# Fitting a nanobody to a charged helical surface on a SUI1 domain

A protein surface rich in charged and polar groups is already well served by water, so a binder has to repay each group it buries with a suitable partner. That was the problem on this SUI1 domain-containing protein from Chlamydiia, where the site mixed acidic, basic and a few hydrophobic side chains across helices and their adjoining loops.

Target sequence: MPFTIGGDWVPGEPEGKEKDIIKHSRPVKVRKEKRRGSFVTVVLNLRCDDDEIKNLATELKRACACGGTVKERIIEVQGDKVDQVRKVLQSKGIKAQ

Starting nanobody: QVQLQESGGGLVQAGGSLRLSCAASGRIFSLALVGWFRQAPGKEREFVAAINLLVGITKYVDSVKGRFTISRDNSKNTVYLEMNSLKPEDTAVYYCGASENGNIDNIGVNSYAYWGQGTQVTVSS

Folding the sequences together gives this model.
Amino acid sequence: MPFTIGGDWVPGEPEGKEKDIIKHSRPVKVRKEKRRGSFVTVVLNLRCDDDEIKNLATELKRACACGGTVKERIIEVQGDKVDQVRKVLQSKGIKAQ
Amino acid sequence: QVQLQESGGGLVQAGGSLRLSCAASGRIFSLALVGWFRQAPGKEREFVAAINLLVGITKYVDSVKGRFTISRDNSKNTVYLEMNSLKPEDTAVYYCGASENGNIDNIGVNSYAYWGQGTQVTVSS
Repeated sequence: MPFTIGGDWVPGEPEGKEKDIIKHSRPVKVRKEKRRGSFVTVVLNLRCDDDEIKNLATELKRACACGGTVKERIIEVQGDKVDQVRKVLQSKGIKAQ
Repeated sequence: QVQLQESGGGLVQAGGSLRLSCAASGRIFSLALVGWFRQAPGKEREFVAAINLLVGITKYVDSVKGRFTISRDNSKNTVYLEMNSLKPEDTAVYYCGASENGNIDNIGVNSYAYWGQGTQVTVSS
């Protein structure tokens, strides 16, 4: 949504509140979690939209050759796949901790 | 398996504005970066601007900062280049490129695997 400030056009997507939220958001995190004697790898704090999260999840499952799911904007993949997940995120330009 | 089509070029007087569109189709869900490039006659294709589709960060060549804005629509199928305060030196064929690698510092043509056919922008004095 373009808008004008002081008579000058300022281009872009929805601005102000969204950009402030992005500045205050927690970094994307990748960590393993133990589940009933096995591991999952989770990706937290993604700020892209729900369709992009689903697409990223699909790509992660393919790259890790494993199952996985999306639950409330958290991507879970089966197993201890932290390194593989970080590599995919980095290739997509997503900095993760 | 990704097709890109630019549109919105044309003839405009110096100081004018144009908005270019880059429409993507095919297997676009793996794309992470879209860039605009331009090529004037007798010159190499040069970087203008890029946007990461997942985190929304942008990069511009210095000569267009403050005048050009790259953005995307809500569907993520179309990326725009809004060009304001156009100068004759902006005259070129403008190309959009796309990459599955999202590194915003990818400013070289070899970083982009998919290309449109280009749209002519001509800025007259």

All structures and outcomes here were computed, and none was measured by experiment. Numbering runs sequentially along each chain and follows no antibody scheme. A script chose the mutations, making each candidate from the best nanobody so far, called the template.

In the starting model, all three of the binder's CDR loops converged on target Lys92. From the binder's framework, Arg72 formed a salt bridge with target Glu52, and Lys76 formed one with target Asp49.

## Candidate 1

The mutations were Ala32 to Glu in CDR1 and Leu54 to Glu in CDR2. Ala32 had rested against target Lys92, and Leu54 against target Glu52, Lys92 and Ile94.

Benchmarked against the template, this candidate ranked far lower for predicted binding, with no reliable binding geometry. Glutamate might seem a natural partner for lysine, but at position 54 it probably put charge against hydrophobic Ile94 and acidic Glu52 of the target.

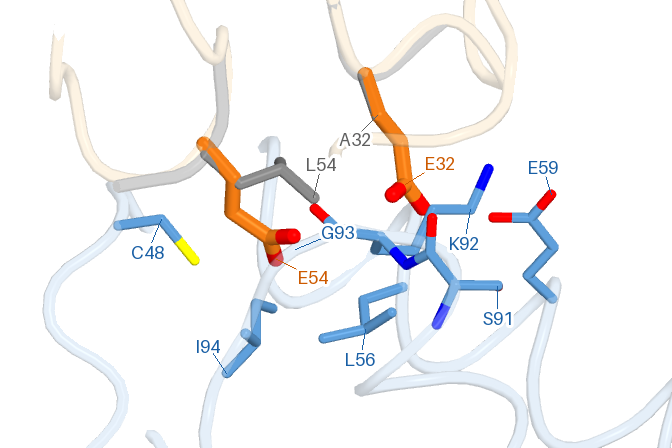
Leu54 to Glu and Ala32 to Glu overlaid on the template's pose near target Glu59, Lys92 and Ile94, with old side chains gray, new ones orange and target residues blue. Throughout, dashed lines are the polar contacts of just the one model drawn; the description keeps to bonds found in a majority of the models.

## Candidate 2

Arg27 to Glu changed a CDR1 residue with no lasting target contact, while Asn103 to Tyr changed a CDR3 residue that grazed target Ser91 and Gly93.

Following these mutations, the nanobody was predicted to bind much less tightly, and it could not be placed with confidence. The sparse original contacts did not explain so large a loss.

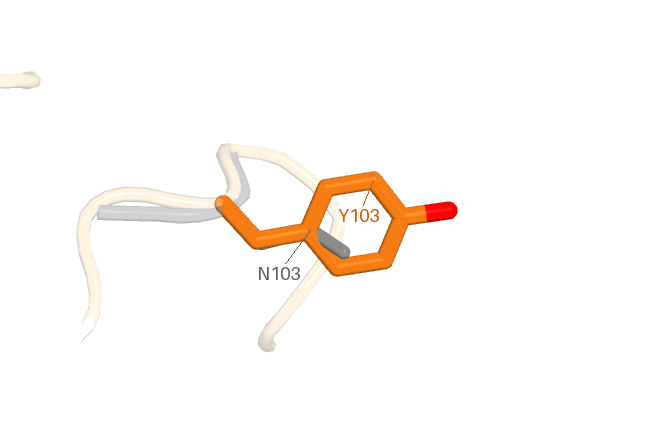
Asn103 to Tyr on the template's pose, with no target residue close enough to draw.

## Candidate 3

Gly102 to Asp and Asn103 to Thr altered neighbors in CDR3. Gly102 had made a backbone-to-backbone hydrogen bond with target Ser91, and Asn103 had brushed target Ser91 and Gly93.

With this pair, the modelled complex seemed far more loosely bound, and its arrangement was uncertain. Glycine lets two backbones approach closely, so an aspartate side chain may have obstructed the bond, although the threonine could also have contributed.

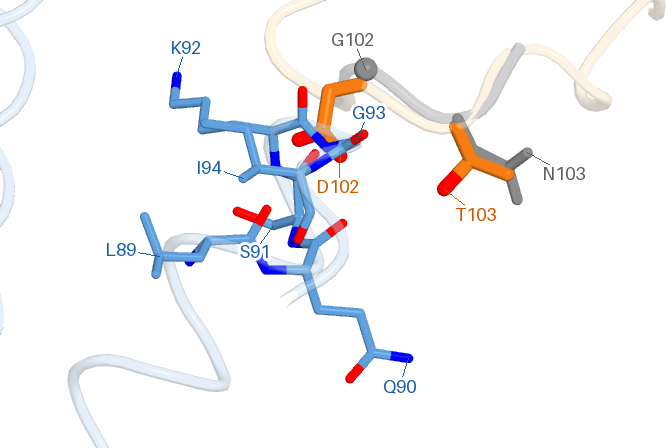
Gly102 to Asp and Asn103 to Thr on the template's pose, near target Ser91, Lys92 and Gly93.

## Candidate 4

Leu54 to Gly removed the side chain lying against target Glu52, Lys92 and Ile94. Glu100 to Leu changed a CDR3 residue whose backbone hydrogen-bonded to target Lys92.

The computed verdict was a binder likely much looser than the template, without a dependable pose. Glycine presumably left a gap in the packing, while leucine removed a negative charge from the neighborhood of the target lysine.

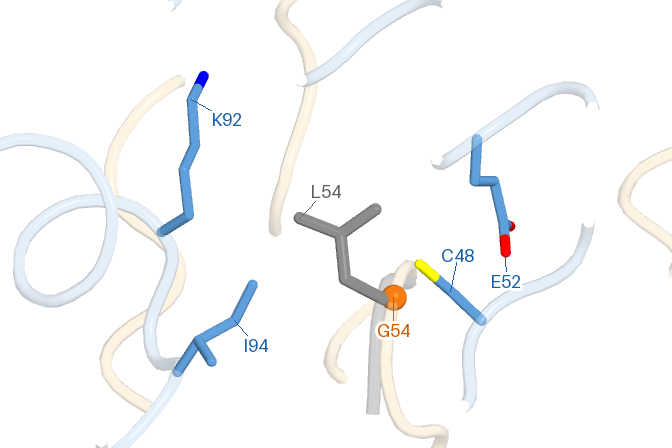
Leu54 to Gly on the template's pose, beside target Cys48, Glu52, Lys92 and Ile94.

## Candidate 5

Leu54 to Met came with Asn103 to His. The leucine had sat among target Glu52, Lys92 and Ile94, and the asparagine at the fringe of target Ser91 and Gly93.

The model suggested that affinity was far lower than before, and it offered no trustworthy new contacts. Methionine is hydrophobic but more flexible than leucine and may have fitted less well, though its effect could not be separated from the histidine's.

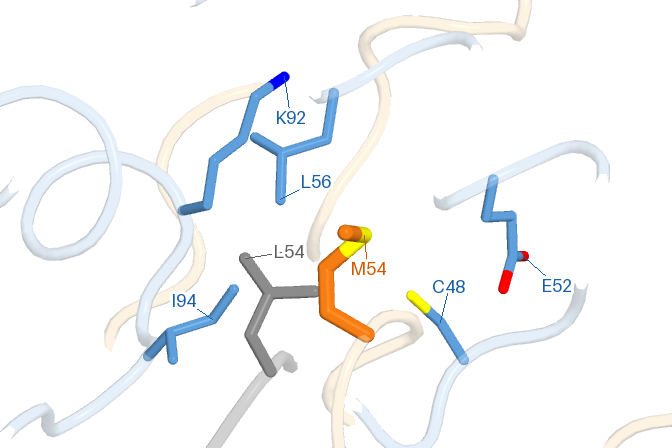
Leu54 to Met with target Cys48, Glu52, Leu56, Lys92 and Ile94.

## Candidate 6

Arg27 to Asn was paired with Asn52 to Ala in CDR2. Arg27 had no regular partner, whereas Asn52 had hydrogen-bonded to the backbone of target Lys92.

Set against the template, the candidate ranked far lower for computed binding and found no convincing position. Alanine has no side-chain hydrogen-bond donor, so losing that bond was a plausible cause.

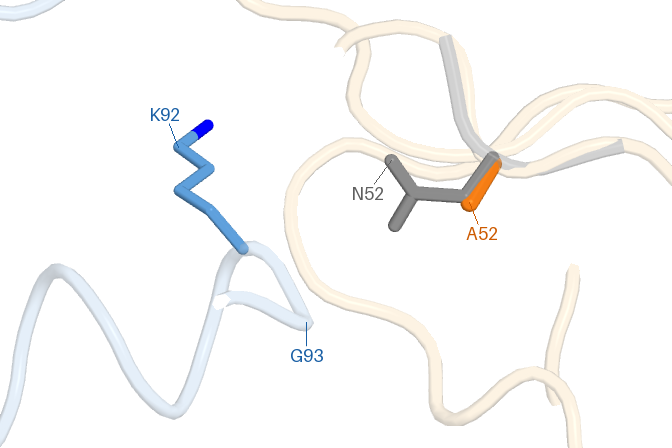
Asn52 to Ala on the template's pose, next to target Lys92 and Gly93.

## Candidate 7

This candidate combined Phe29 to Tyr in CDR1 with Glu100 to Asp. The phenylalanine had leaned on target Asn55, and the glutamate's backbone had bonded to target Lys92.

After these mutations, the nanobody was expected to bind far less tightly, and its placement was unresolved. Both changes were conservative, one adding a hydroxyl and the other removing a methylene, and the contacts gave no clear explanation.

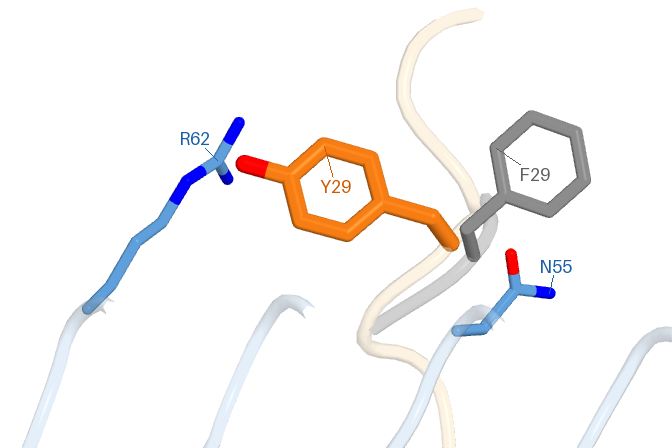
Phe29 to Tyr on the template's pose, near target Asn55 and Arg62.

## Candidate 8

Asn52 to Gln and Glu100 to Thr both involved partners of target Lys92. Asn52 had bonded to that lysine's backbone, while Glu100 had engaged it through its own backbone.

The predicted complex seemed much more loosely bound, with no well-defined interface. Glutamine's extra methylene may have carried the amide past its partner, and beta-branched threonine may have altered the shape of CDR3.

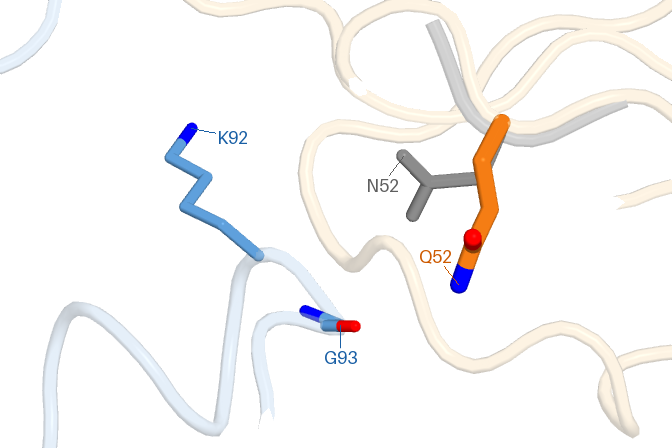
Asn52 to Gln on the template's pose, beside target Lys92 and Gly93.

## Candidate 9

Phe29 to Tyr returned, now with Val55 to Thr in CDR2. Phe29 had contacted target Asn55, and Val55 had lain against target Ile94.

This binder came out likely on par with the template in predicted binding, so the template was kept. In a shifted pose, Tyr29 lay along target Asn55, Thr58, Glu59 and Arg62 and hydrogen-bonded to that arginine, while Thr55 only skimmed target Gly93 and Ile94. A gain at the tyrosine may have offset weaker hydrophobic packing at the threonine. Tyrosine's acceptability here also cast suspicion on Asp100 in candidate 7.

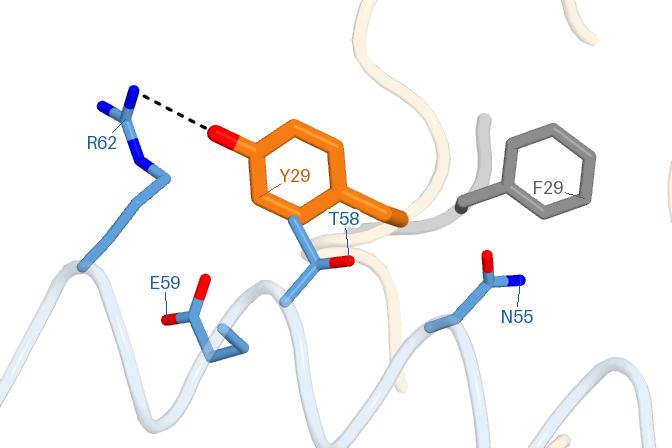
Phe29 to Tyr with target Asn55, Thr58, Glu59 and Arg62.

## Candidate 10

Ser30 to Lys changed a CDR1 residue whose backbone bonded to target Lys92. Leu53 to Ala shortened a CDR2 residue in marginal contact with target Glu52.

The model put affinity far below its previous level and gave no reliable pose. A new positive charge near target Lys92 may have been repelled, or the smaller alanine may have supported CDR2 less well.

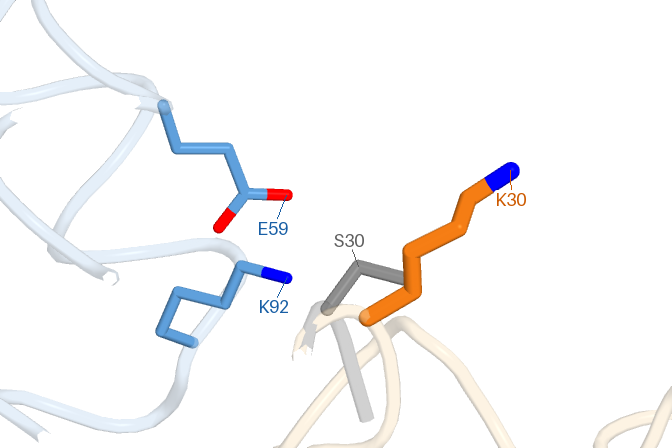
Ser30 to Lys on the template's pose, near target Glu59 and Lys92.

## Candidate 11

The mutations were Ser30 to Asn and Leu54 to Asn. Ser30 had offered a backbone hydrogen bond to target Lys92, and Leu54 had covered target Glu52, Lys92 and Ile94.

Compared with the template, this candidate ranked much lower for predicted binding, leaving its contacts uncertain. Asparagine approaches leucine in size, but its polar amide was probably a poor match for the target isoleucine.

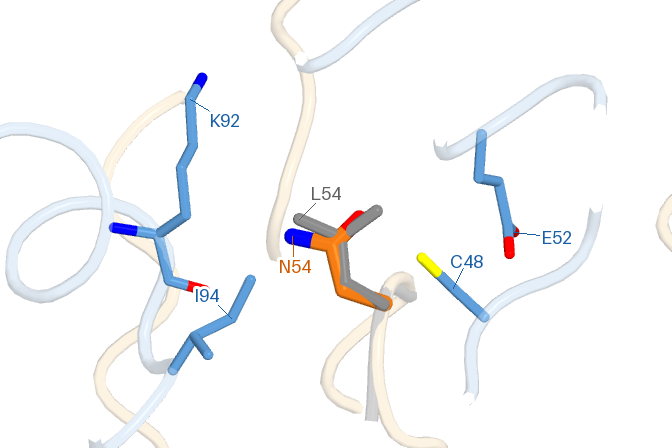
Leu54 to Asn on the template's pose, among target Cys48, Glu52, Lys92 and Ile94.

## Candidate 12

Phe29 to Ser replaced the ring touching target Asn55, and Glu100 to Asp shortened a residue whose backbone bonded to target Lys92.

Following this pair, binding was predicted to be far weaker, and no clear docking emerged. Serine could hardly reproduce the ring's packing, but Asp100, shared with candidate 7, was an equally reasonable suspect.

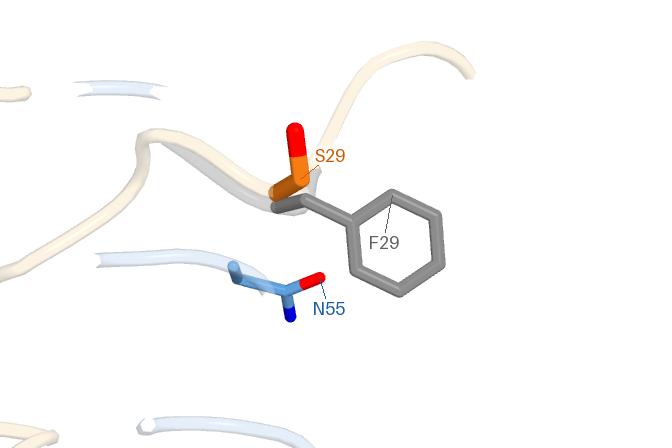
Phe29 to Ser on the template's pose, beside target Asn55.

## Candidate 13

Gly56 to Arg in CDR2 was combined with Gly108 to Ala in CDR3. Neither glycine had made persistent contact with the target.

With these mutations, the modelled complex seemed more tightly bound, and the candidate became the template. The pose shifted, and binder Phe29 now reached target Glu59 as well as Asn55. Neither new side chain had a steady partner, however, so their contacts did not explain the gain. Replacing glycines may have stiffened the loops, or arginine may have complemented the site's acidic residues from a distance.

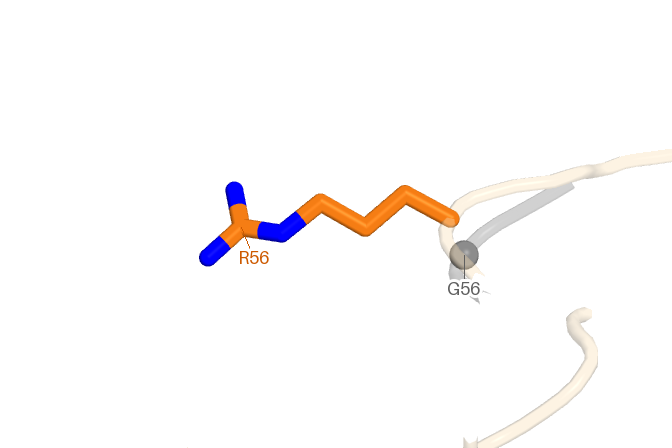
Gly56 to Arg, with no target residue near enough to draw.

## Candidate 14

Phe29 to Tyr and Leu54 to Tyr were made on the template carrying Arg56 and Ala108. Phe29 had touched target Asn55 and Glu59, and Leu54 had touched target Glu52, Lys92 and Ile94.

The computed verdict was a binder likely tighter than the template, and both tyrosines were carried forward. The pose moved again. Tyr29 spread across target Asn55, Thr58, Glu59 and Arg62, while Tyr54 kept the leucine's partners and added target Cys48 and Leu56. In this design, binder Arg56 also formed a salt bridge with target Glu52.

Tyrosine offers a broad packing face with a tip that tolerates water, which probably suited these partly polar surfaces. How the gain divided between the two mutations remained unknown.

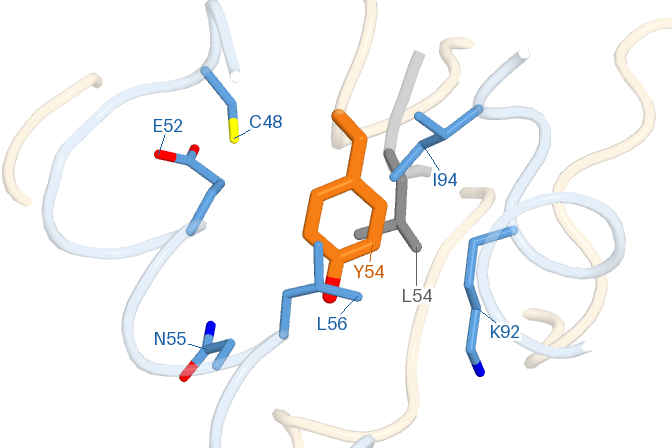
Leu54 to Tyr with target Cys48, Glu52, Asn55, Leu56, Lys92 and Ile94.

## Candidate 15

Ala32 to Glu and Gly102 to Asp put acids in place of two small residues. Ala32 had abutted target Lys92, and Gly102 had shared a backbone hydrogen bond with target Ser91.

The model suggested much lower affinity than before, with no credible pose. Each mutation had already appeared in a poorly ranked pair, consistent with too little room for a carboxylate at one or both positions.

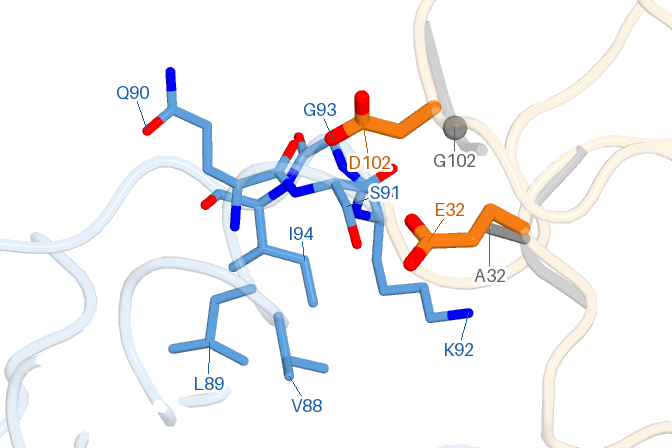
Gly102 to Asp and Ala32 to Glu on the template's pose, near target Ser91, Lys92 and Gly93.

## Candidate 16

Tyr29 to Leu replaced the ring spanning target Asn55, Thr58, Glu59 and Arg62. Tyr54 to His replaced the one contacting target Cys48, Glu52, Leu56, Lys92 and Ile94.

Benchmarked against the template, the candidate ranked far lower for modelled binding and could not be docked reliably. Leucine probably lacked the reach to cover the helix, and the smaller, more polar histidine may have suited the hydrophobic patch poorly.

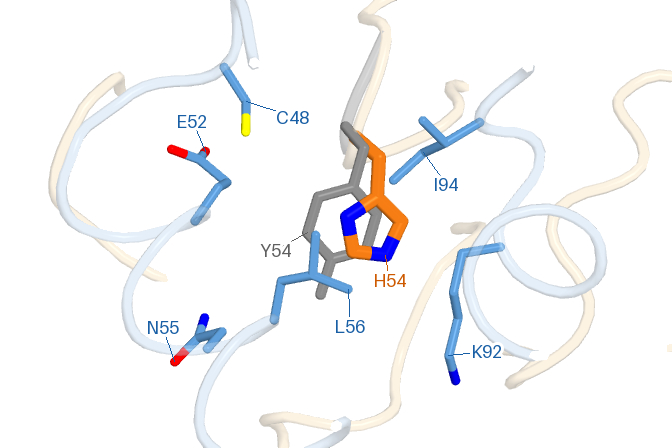
Tyr54 to His on the template's pose, among target Cys48, Glu52, Leu56, Lys92 and Ile94.

## Candidate 17

Ser30 to Lys accompanied Gly102 to Leu. Both original residues had hydrogen-bonded through their backbones, Ser30 to target Lys92 and Gly102 to target Ser91.

After these changes, the nanobody was expected to bind much less tightly, and its orientation was uncertain. Backbone bonds still depend on side chains leaving room for a close approach, and either larger residue may have prevented that.

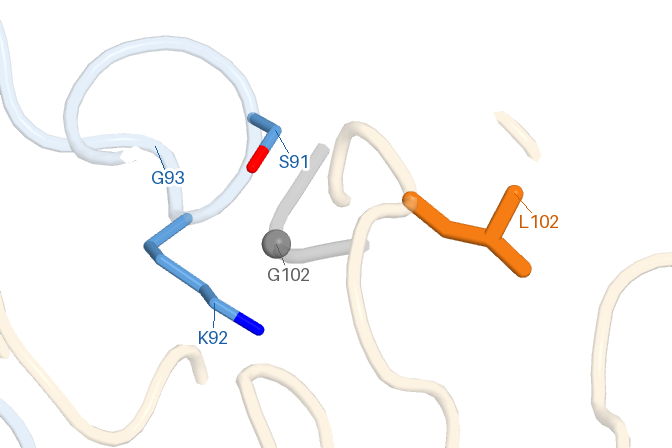
Gly102 to Leu on the template's pose, beside target Ser91, Lys92 and Gly93.

## Candidate 18

Tyr29 to His was paired with Tyr54 to Phe. Tyr29 had covered target Asn55, Thr58, Glu59 and Arg62, while Tyr54 had met target Cys48, Glu52, Leu56, Lys92 and Ile94.

With this pair, the predicted complex seemed more loosely bound, though it retained a defined pose. His29 no longer reached target Arg62, and Phe54 no longer reached target Cys48, while their other contacts survived. A close approach of like charges, binder Arg27 and target Arg62, also disappeared without rescuing the candidate. The extra reach of one or both tyrosines therefore appeared useful.

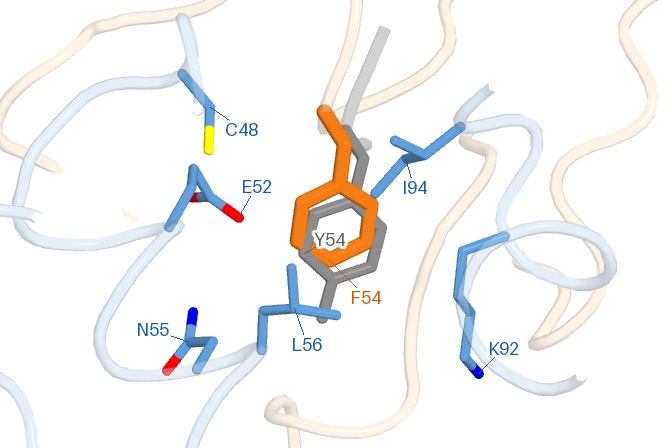
Tyr54 to Phe with target Cys48, Glu52, Asn55, Leu56, Lys92 and Ile94.

## Candidate 19

Val55 to Gln changed the residue resting on target Ile94, and Gly102 to Trp changed the backbone partner of target Ser91.

The prediction was a binder likely far looser than the template, with no dependable geometry. Glutamine may have weakened a hydrophobic contact. At position 102, aspartate, leucine and tryptophan had all accompanied large losses, suggesting a need for glycine's small size or backbone freedom, although none was tested alone.

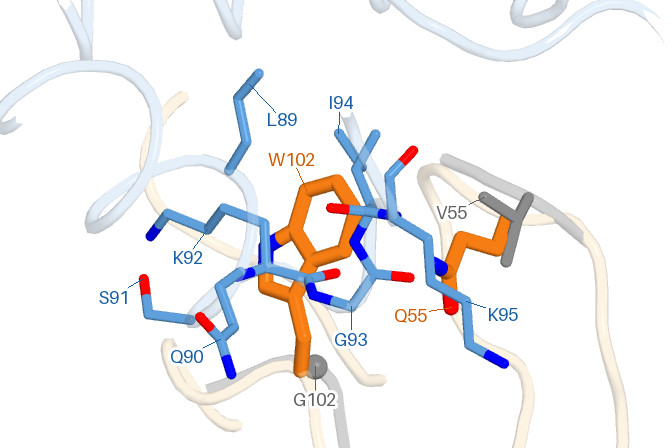
Gly102 to Trp and Val55 to Gln on the template's pose, near target Ser91, Lys92, Gly93 and Ile94.

## The resulting design and what this target wants

The best design was candidate 14, carrying Phe29 to Tyr, Leu54 to Tyr, Gly56 to Arg and Gly108 to Ala. It ranked far above the starting nanobody for predicted binding, and its interface was modelled with confidence.

Final sequence: QVQLQESGGGLVQAGGSLRLSCAASGRIYSLALVGWFRQAPGKEREFVAAINLYVRITKYVDSVKGRFTISRDNSKNTVYLEMNSLKPEDTAVYYCGASENGNIDNIAVNSYAYWGQGTQVTVSS

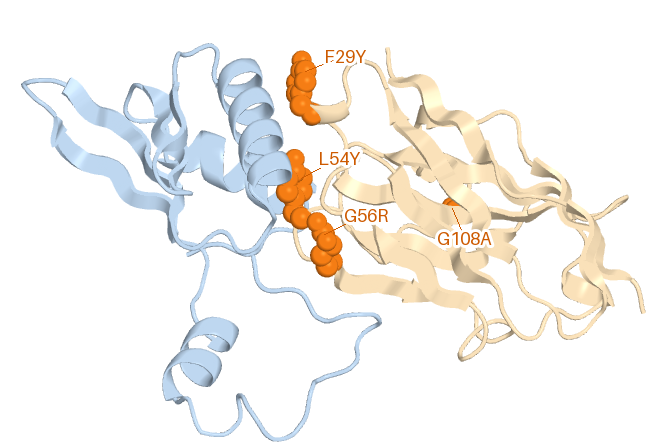
The whole final complex, with the target pale blue, the binder pale orange and side chains that differ from the start as orange spheres.

The predictions favored preserving a close fit around target Ser91 and Lys92. On the binder, that meant the backbone hydrogen bonds of Ser30, Glu100 and Gly102, the short amide of Asn52 and the small side chain of Ala32.

Around that center, they favored tyrosine at binder position 29, along the target helix from Asn55 to Arg62, and at position 54, over target Cys48, Leu56 and Ile94. The binder's hydrophobic Val55 added packing against target Ile94, and its Arg56 and Arg72 paired with target Glu52. Ala108 arrived together with Arg56, so its own value was unresolved.

The predictions disfavored candidates that added bulk or charge at binder positions 30, 32 or 102, replaced Asn52 or Glu100, or put a tiny, acidic or small polar residue at position 54. Because every mutation came in a pair, these position-by-position preferences remained inferences. Overall, the models favored compact residues where the backbones met, broad aromatic side chains on the neighboring surface, and positive charge facing target Glu52.